# Mutating a minibinder against a ricin B lectin domain protein

The target is a ricin B lectin domain-containing protein from Dovyalis caffra.

Target sequence: MDPVFYFKSVEDRSSTWFWSTVMVTAAWNMQPLESGATGLTVETNADALPLPMRIGWLNDYCLQANINIPWVEKCSTNRTKQKWALYEDGSIRPQNNQDMCLTSNSGKAERSIILIQTCSPGLSNQVWGIRGDGIIYLSPYNGLVMVVFYADPVYRQLILWPYNGNNSQKWKLML

Starting binder: MKVRILDKESFRELVDAILRLYLSEEEREAFRNGEAVPVSAEVARKLASRLRRLNRMSKDKVNFEFIKQ

In silico complex, binder last:
């Protein structure tokens, strides 16, 4: 007979949904299973967010992985090419090919073209930050952000470009 | 610097999506109201794993606990 736990939210005055700081207690030493408790099945360690995300641009466009070239396309809930695995190491990877990483081809340089290339541990041009105001940038931030290159009439190129505050430089994570 | 979820709306949507993997709408509503929801050990492990990963990668945190029956 499997043991039963009671799962509940914990109130926090700073949250309208009782969401703030995580406190996890478990009856039989289910401390964060980072220690690998004896006799328990440990889930495969996944270094990404538990669900893939779409990356929205303006109202109707989503970042899409087209083999080794990312561009924005009209959002579609059925299109797996528009789903991204967001890793703890800062890499942003196509959900259906997680050996590949969003990469700034010329590093932290203005007009650097953004491509999808094989992930390489420690490669700084594959380490991205996503900020609460919606910018995506190579970490650490240097004033350049990921943008759609507007001179391309079909929106088939992404580059790094100086932040200017326009909504066209902002992205939204969505399911 | 790691990728972080800093947008509250996206964070809340992701929490809700994780809960939907394991909990009915009635159970999710109970959770939101601070009520205890019974879960199996397997579901508890999966919820804990997914919510802890989300919390590691987000400025905002989901607060929860498990209480053994």

Every structure and outcome here is a computed prediction, not a laboratory measurement.

## The first helix and the loops

How would you describe the impact of A17Q on binding?

Prediction: Positive, most likely. In the binder's first helix, A17 only rests against target L175. Glutamine keeps that contact and hydrogen-bonds to the backbone of target L173 and L175. Its longer, polar side chain plausibly helps anchor the helix, although the pose shifts and binder E9 loses its salt bridge to target K172. A17Q is carried forward.

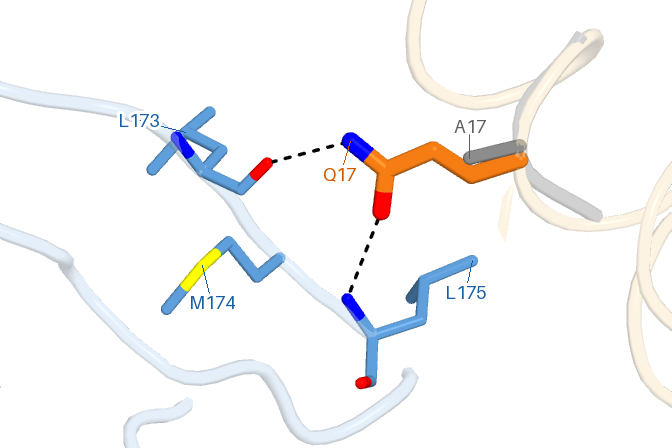
A17Q near target L173, M174 and L175, with the old binder laid onto the new pose; old side chains are gray, new ones orange and target residues blue. Each close-up shows one of several predicted models, with close polar atoms joined by dashes; the text counts only contacts that most of the models share.

Is the V3P, I67E variant a gain, a loss or neutral for binding?

Prediction: A large loss, and no reliable pose emerges. Binder V3, in the N-terminal loop, had touched target D89, G90 and V127. Binder I67, in the second strand, had paired with the backbone of target Y6 and leaned on K8. Glutamate may suit that strand poorly, but the effects cannot be separated. Neither mutation is kept.

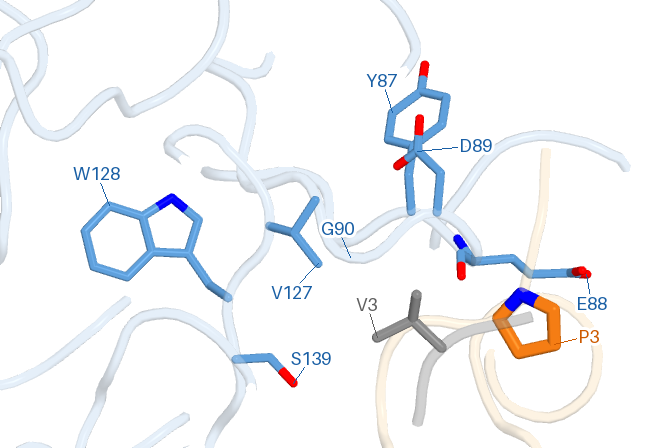
V3P near target E88, D89, G90 and V127, with the variant laid onto the earlier pose.

How does the A36E, N63E variant compare in affinity with the best design so far?

Prediction: It falls far short. Both loop residues keep their partners: binder E36 touches target Y6 and K8, while E63 retains the backbone bond to target V10 and adds contact with T21. Yet the pose shifts, and binder I5 loses its backbone bond and packing with target I130. The local contacts do not explain this, and both mutations are dropped.

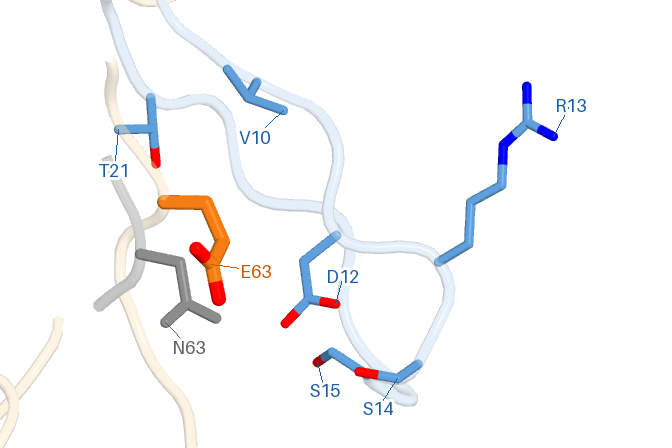
N63E near target V10, D12 and T21.

## The third helix and the chain ends

Does the A36G, M57L variant leave affinity intact?

Prediction: No, affinity actually increases. Glycine at binder loop position 36 gives up most of alanine's contact with target Y6 and K8. In the third helix, M57 had touched target P50, L51, M53 and L86, whereas leucine settles against L86 and Y87. Binder A41 also gains a backbone bond to target P3. A more flexible loop or a better-fitting hydrophobic side chain could be responsible. Both are carried forward.

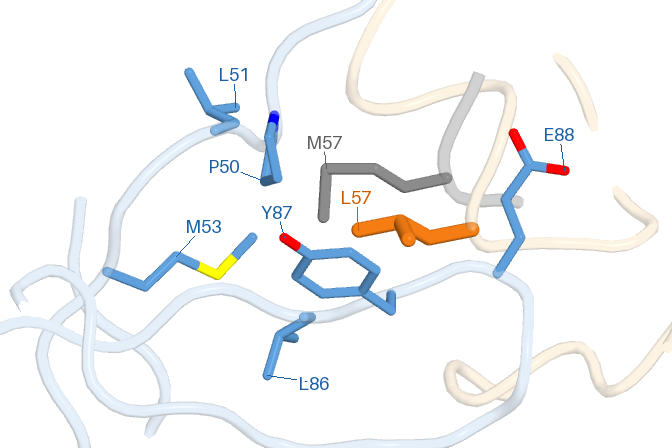
M57L among target P50, L51, M53, L86 and Y87.

Judge the Q17A, L57M, I67V variant: does binding drop?

Prediction: Yes, sharply, and the model cannot place the binder with confidence. Alanine cannot make Q17's side-chain bonds to target L173 and L175, methionine replaces the leucine against target L86 and Y87, and valine shortens the side chain beside target K8. Undoing earlier changes may contribute, but I67V is not tested alone. None is kept.

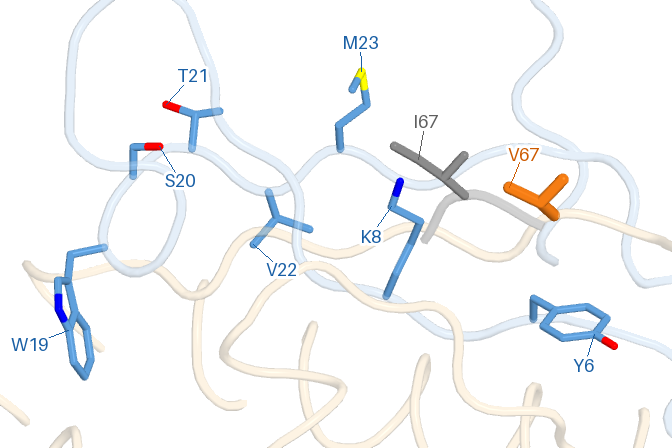
I67V near target Y6 and K8.

Is the V3N, S49N variant bad news for binding?

Prediction: No, it is about neutral. Binder N3 trades valine's backbone bond to target E88 and packing on D89 and G90 for hydrogen bonds to target S139 and the W128 backbone. In the third helix, N49 preserves serine's bond to target D47. Binder G34 and A41 lose backbone bonds, so gains and losses may cancel. The best design so far stands.

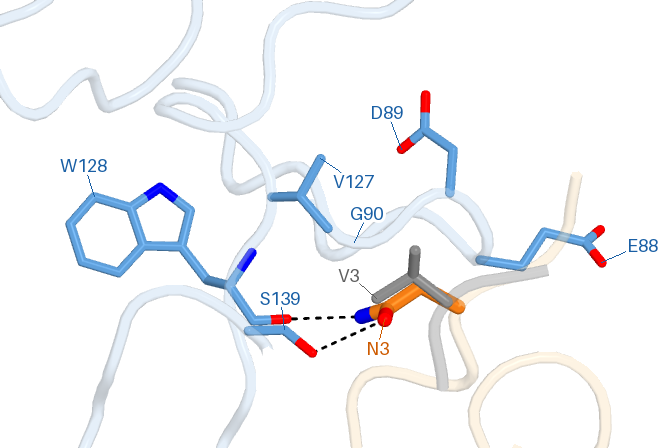
V3N near target E88, W128 and S139.

What impact do S10A and Q69A together have on binding?

Prediction: Positive, most likely. In the binder's first helix, A10 gives up serine's bonds to the backbone of target R131 and G132. At the C-terminus, A69 loses glutamine's hydrogen bond to target Y6 but keeps the backbone pairing with V4 and the packing on V4 and Y6. Binder K2 gains contact with target E88. The lost bonds seem dispensable, though the contacts leave the gain largely unexplained. Both are carried forward.

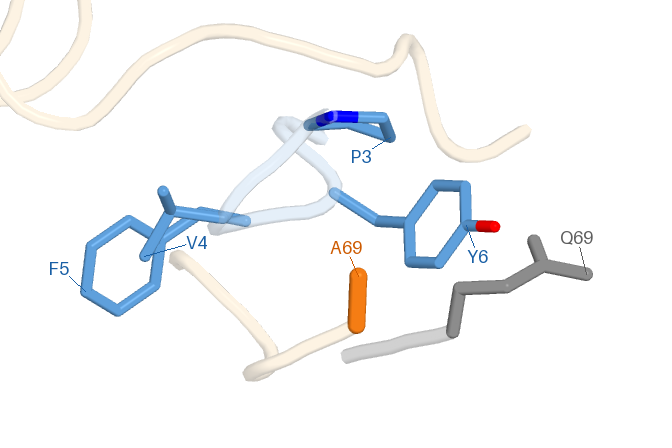
Q69A beside target V4, F5 and Y6.

## The first strand and the loop before it

Would you label P38K a gain, a loss or neutral for binding?

Prediction: Neutral. P38, in the binder's first strand, rests on target Y6. Lysine's long side chain touches both Y6 and V4, but binder K2 loses its salt bridge to target E88, and I67 its contact with target K8. The mutation is not kept.

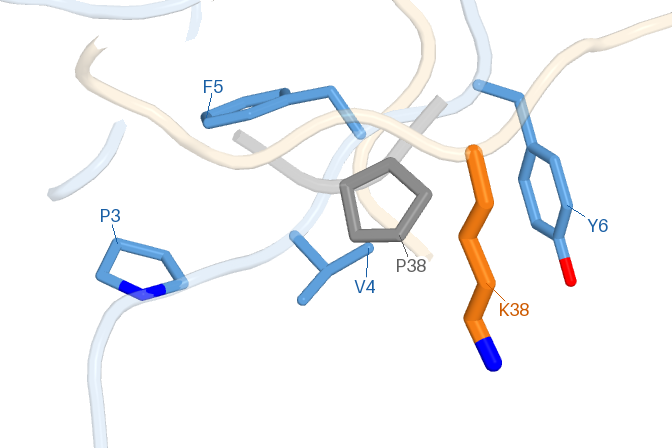
P38K beside target V4 and Y6.

How does P38L compare in affinity with the best design so far?

Prediction: It falls short. Like lysine, leucine extends the contact from target Y6 to V4, so the contacts do not explain why it fares worse. Extra hydrophobic bulk here apparently brings no reward, and proline stays.

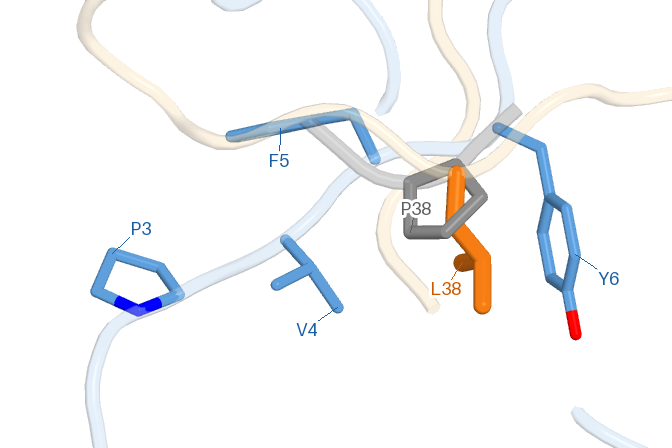
P38L beside target V4 and Y6.

Does G34D leave affinity intact?

Prediction: No, affinity drops. Binder G34, in a loop, hydrogen-bonds to target S9 through its backbone. Aspartate also bonds to S9 but brings a negative charge close to target E11, and repulsion is a likely cost. Binder K2 also loses its salt bridge to target E88. Glycine stays.

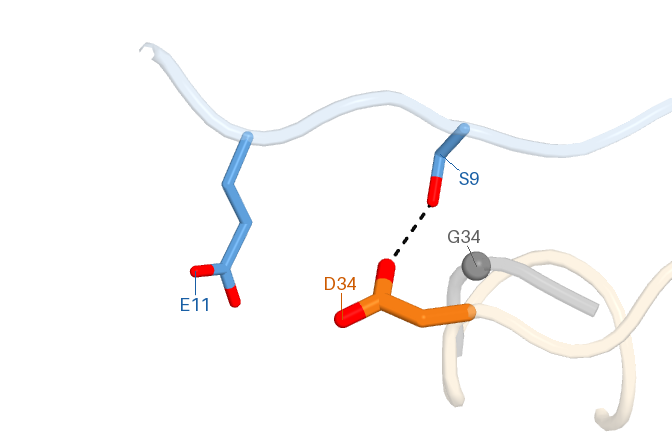
G34D beside target S9 and E11.

## The N-terminal region and the target's first strand

Judge the V3P, Q17K variant: does binding drop?

Prediction: Yes, steeply, with no dependable pose. Binder V3 had bonded to the target E88 backbone and touched D89, G90 and V127, while Q17 had bonded to the backbone of target L173 and L175. Glutamine's amide can both donate and accept hydrogen bonds, whereas lysine's charged tip only donates. That may matter, but neither mutation is isolated, and neither is kept.

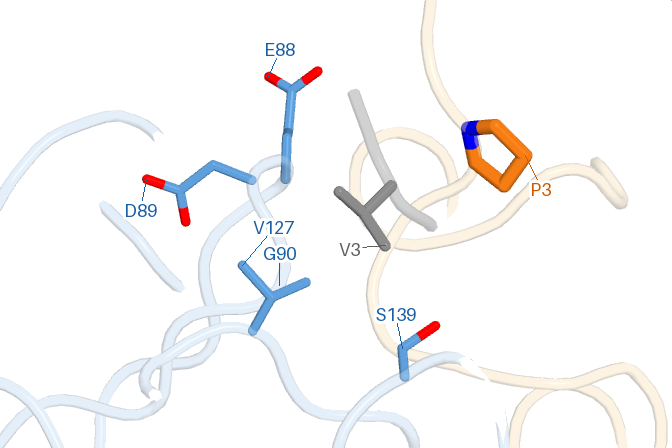
V3P near target E88, D89, G90 and V127, with the variant laid onto the earlier pose.

Is the G36A, K61F variant bad news for binding?

Prediction: Yes, binding suffers badly, and the pose shifts. Alanine at binder position 36 regains contact with target Y6. Binder loop residue K61 had only grazed target F18 and T21 through M23, and phenylalanine finds no stable partner. An exposed aromatic ring or the loss of glycine's flexibility could be the cause. Both are dropped.

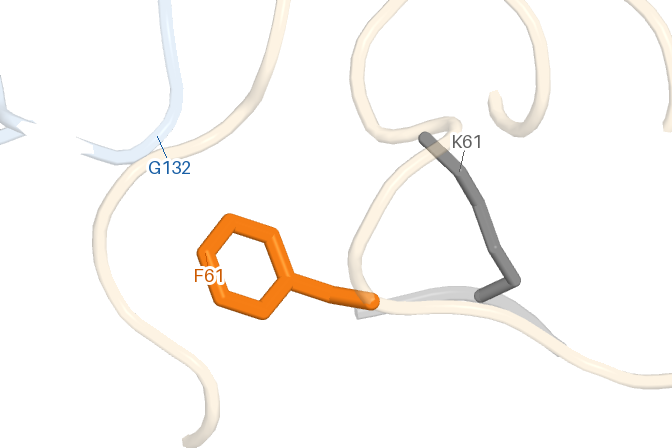
K61F and target G132, with the old binder laid onto the new pose.

How would you describe the combined impact of V3P, E9D and L21K on binding?

Prediction: Positive, most likely. Binder P3 gives up valine's backbone bond and packing, and only brushes target E88 and S139. In the first helix, D9 remains marginal to target G132, while K21 grazes target L175 where leucine had no lasting contact. Lysine may suit an exposed position better, but the contacts do not explain the gain. Proline is evidently tolerated here, which casts suspicion on its earlier companions, I67E and Q17K. All three mutations are carried forward.

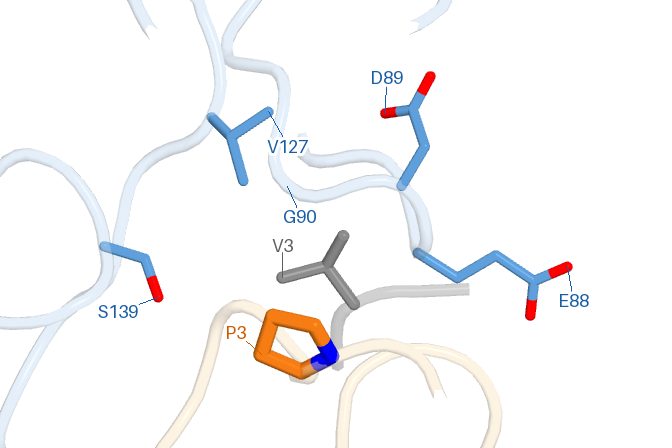
V3P near target E88, V127 and S139.

Is the R4H, P38K variant a gain, a loss or neutral for binding?

Prediction: Neutral. In the binder's N-terminal loop, histidine loses R4's salt bridge to target E88 and has no consistent contact. K38 again touches target V4 and Y6. Since P38K alone was neutral earlier, the salt bridge probably contributes little. Neither mutation is kept.

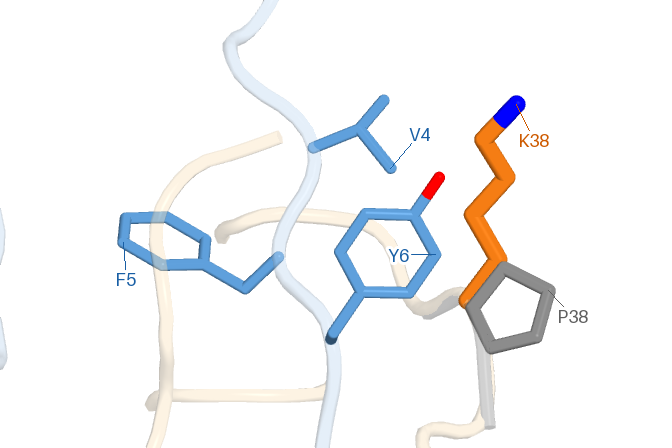
P38K beside target V4, F5 and Y6.

How does the L51W, L57E variant compare in affinity with the best design so far?

Prediction: It falls far short, and its placement is uncertain. In the binder's third helix, L51 had packed on target F7, and L57 on target L86 and Y87. Tryptophan may crowd the first site, and glutamate may bring charge into a hydrophobic contact at the second. Either could account for the loss, and both are dropped.

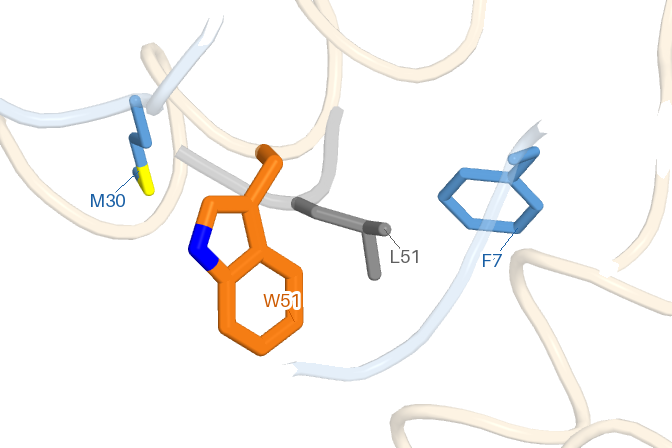
L51W near target F7 and M30, with the variant laid onto the earlier pose.

## What this target wants

The best design overall carries V3P, E9D, S10A, A17Q, L21K, A36G, M57L and Q69A. It is predicted to bind far better than the starting binder, with a confidently modelled interface.

Final binder: MKPRILDKDAFRELVDQILRKYLSEEEREAFRNGEGVPVSAEVARKLASRLRRLNRLSKDKVNFEFIKA

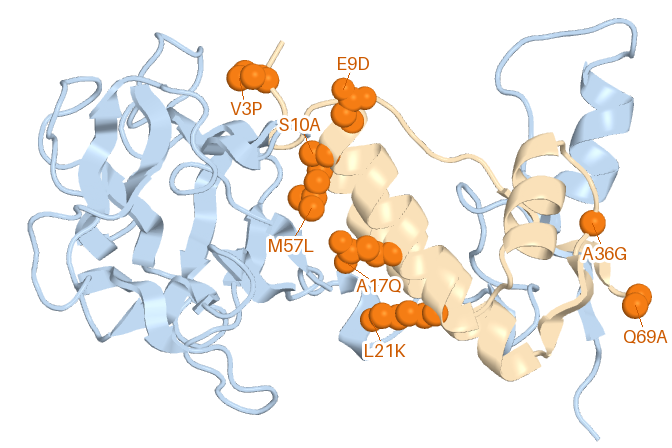
The final complex, with the target pale blue, the binder pale orange and side chains that differ from the start as orange spheres.

The predictions favor backbone pairing along target P3 to V10, supplied by binder V37, V39, A41, N63, E65, I67 and A69. Hydrophobic side chains at binder 19, 23, 31, 39, 47, 51, 64 and 66 gather around target F7. Binder I5 and D7 pair with target I130, and S49, R52 and R53 engage target D47, though most of these positions are not tested individually.

The clearest single preference is glutamine at binder 17, reaching the backbone of target L173 and L175. Leucine at 57 and glycine at 36 are favored as a pair, as are alanines at 10 and 69. Position 3 accepts varied side chains, and 38 accepts proline or lysine.

The predictions argue against aspartate at binder 34, near target E11, and against leucine at 38. With less certainty, because these mutations come in combinations, they also disfavor glutamate at 36, 57, 63 or 67, large aromatics at 51 or 61, and replacing Q17 or I67.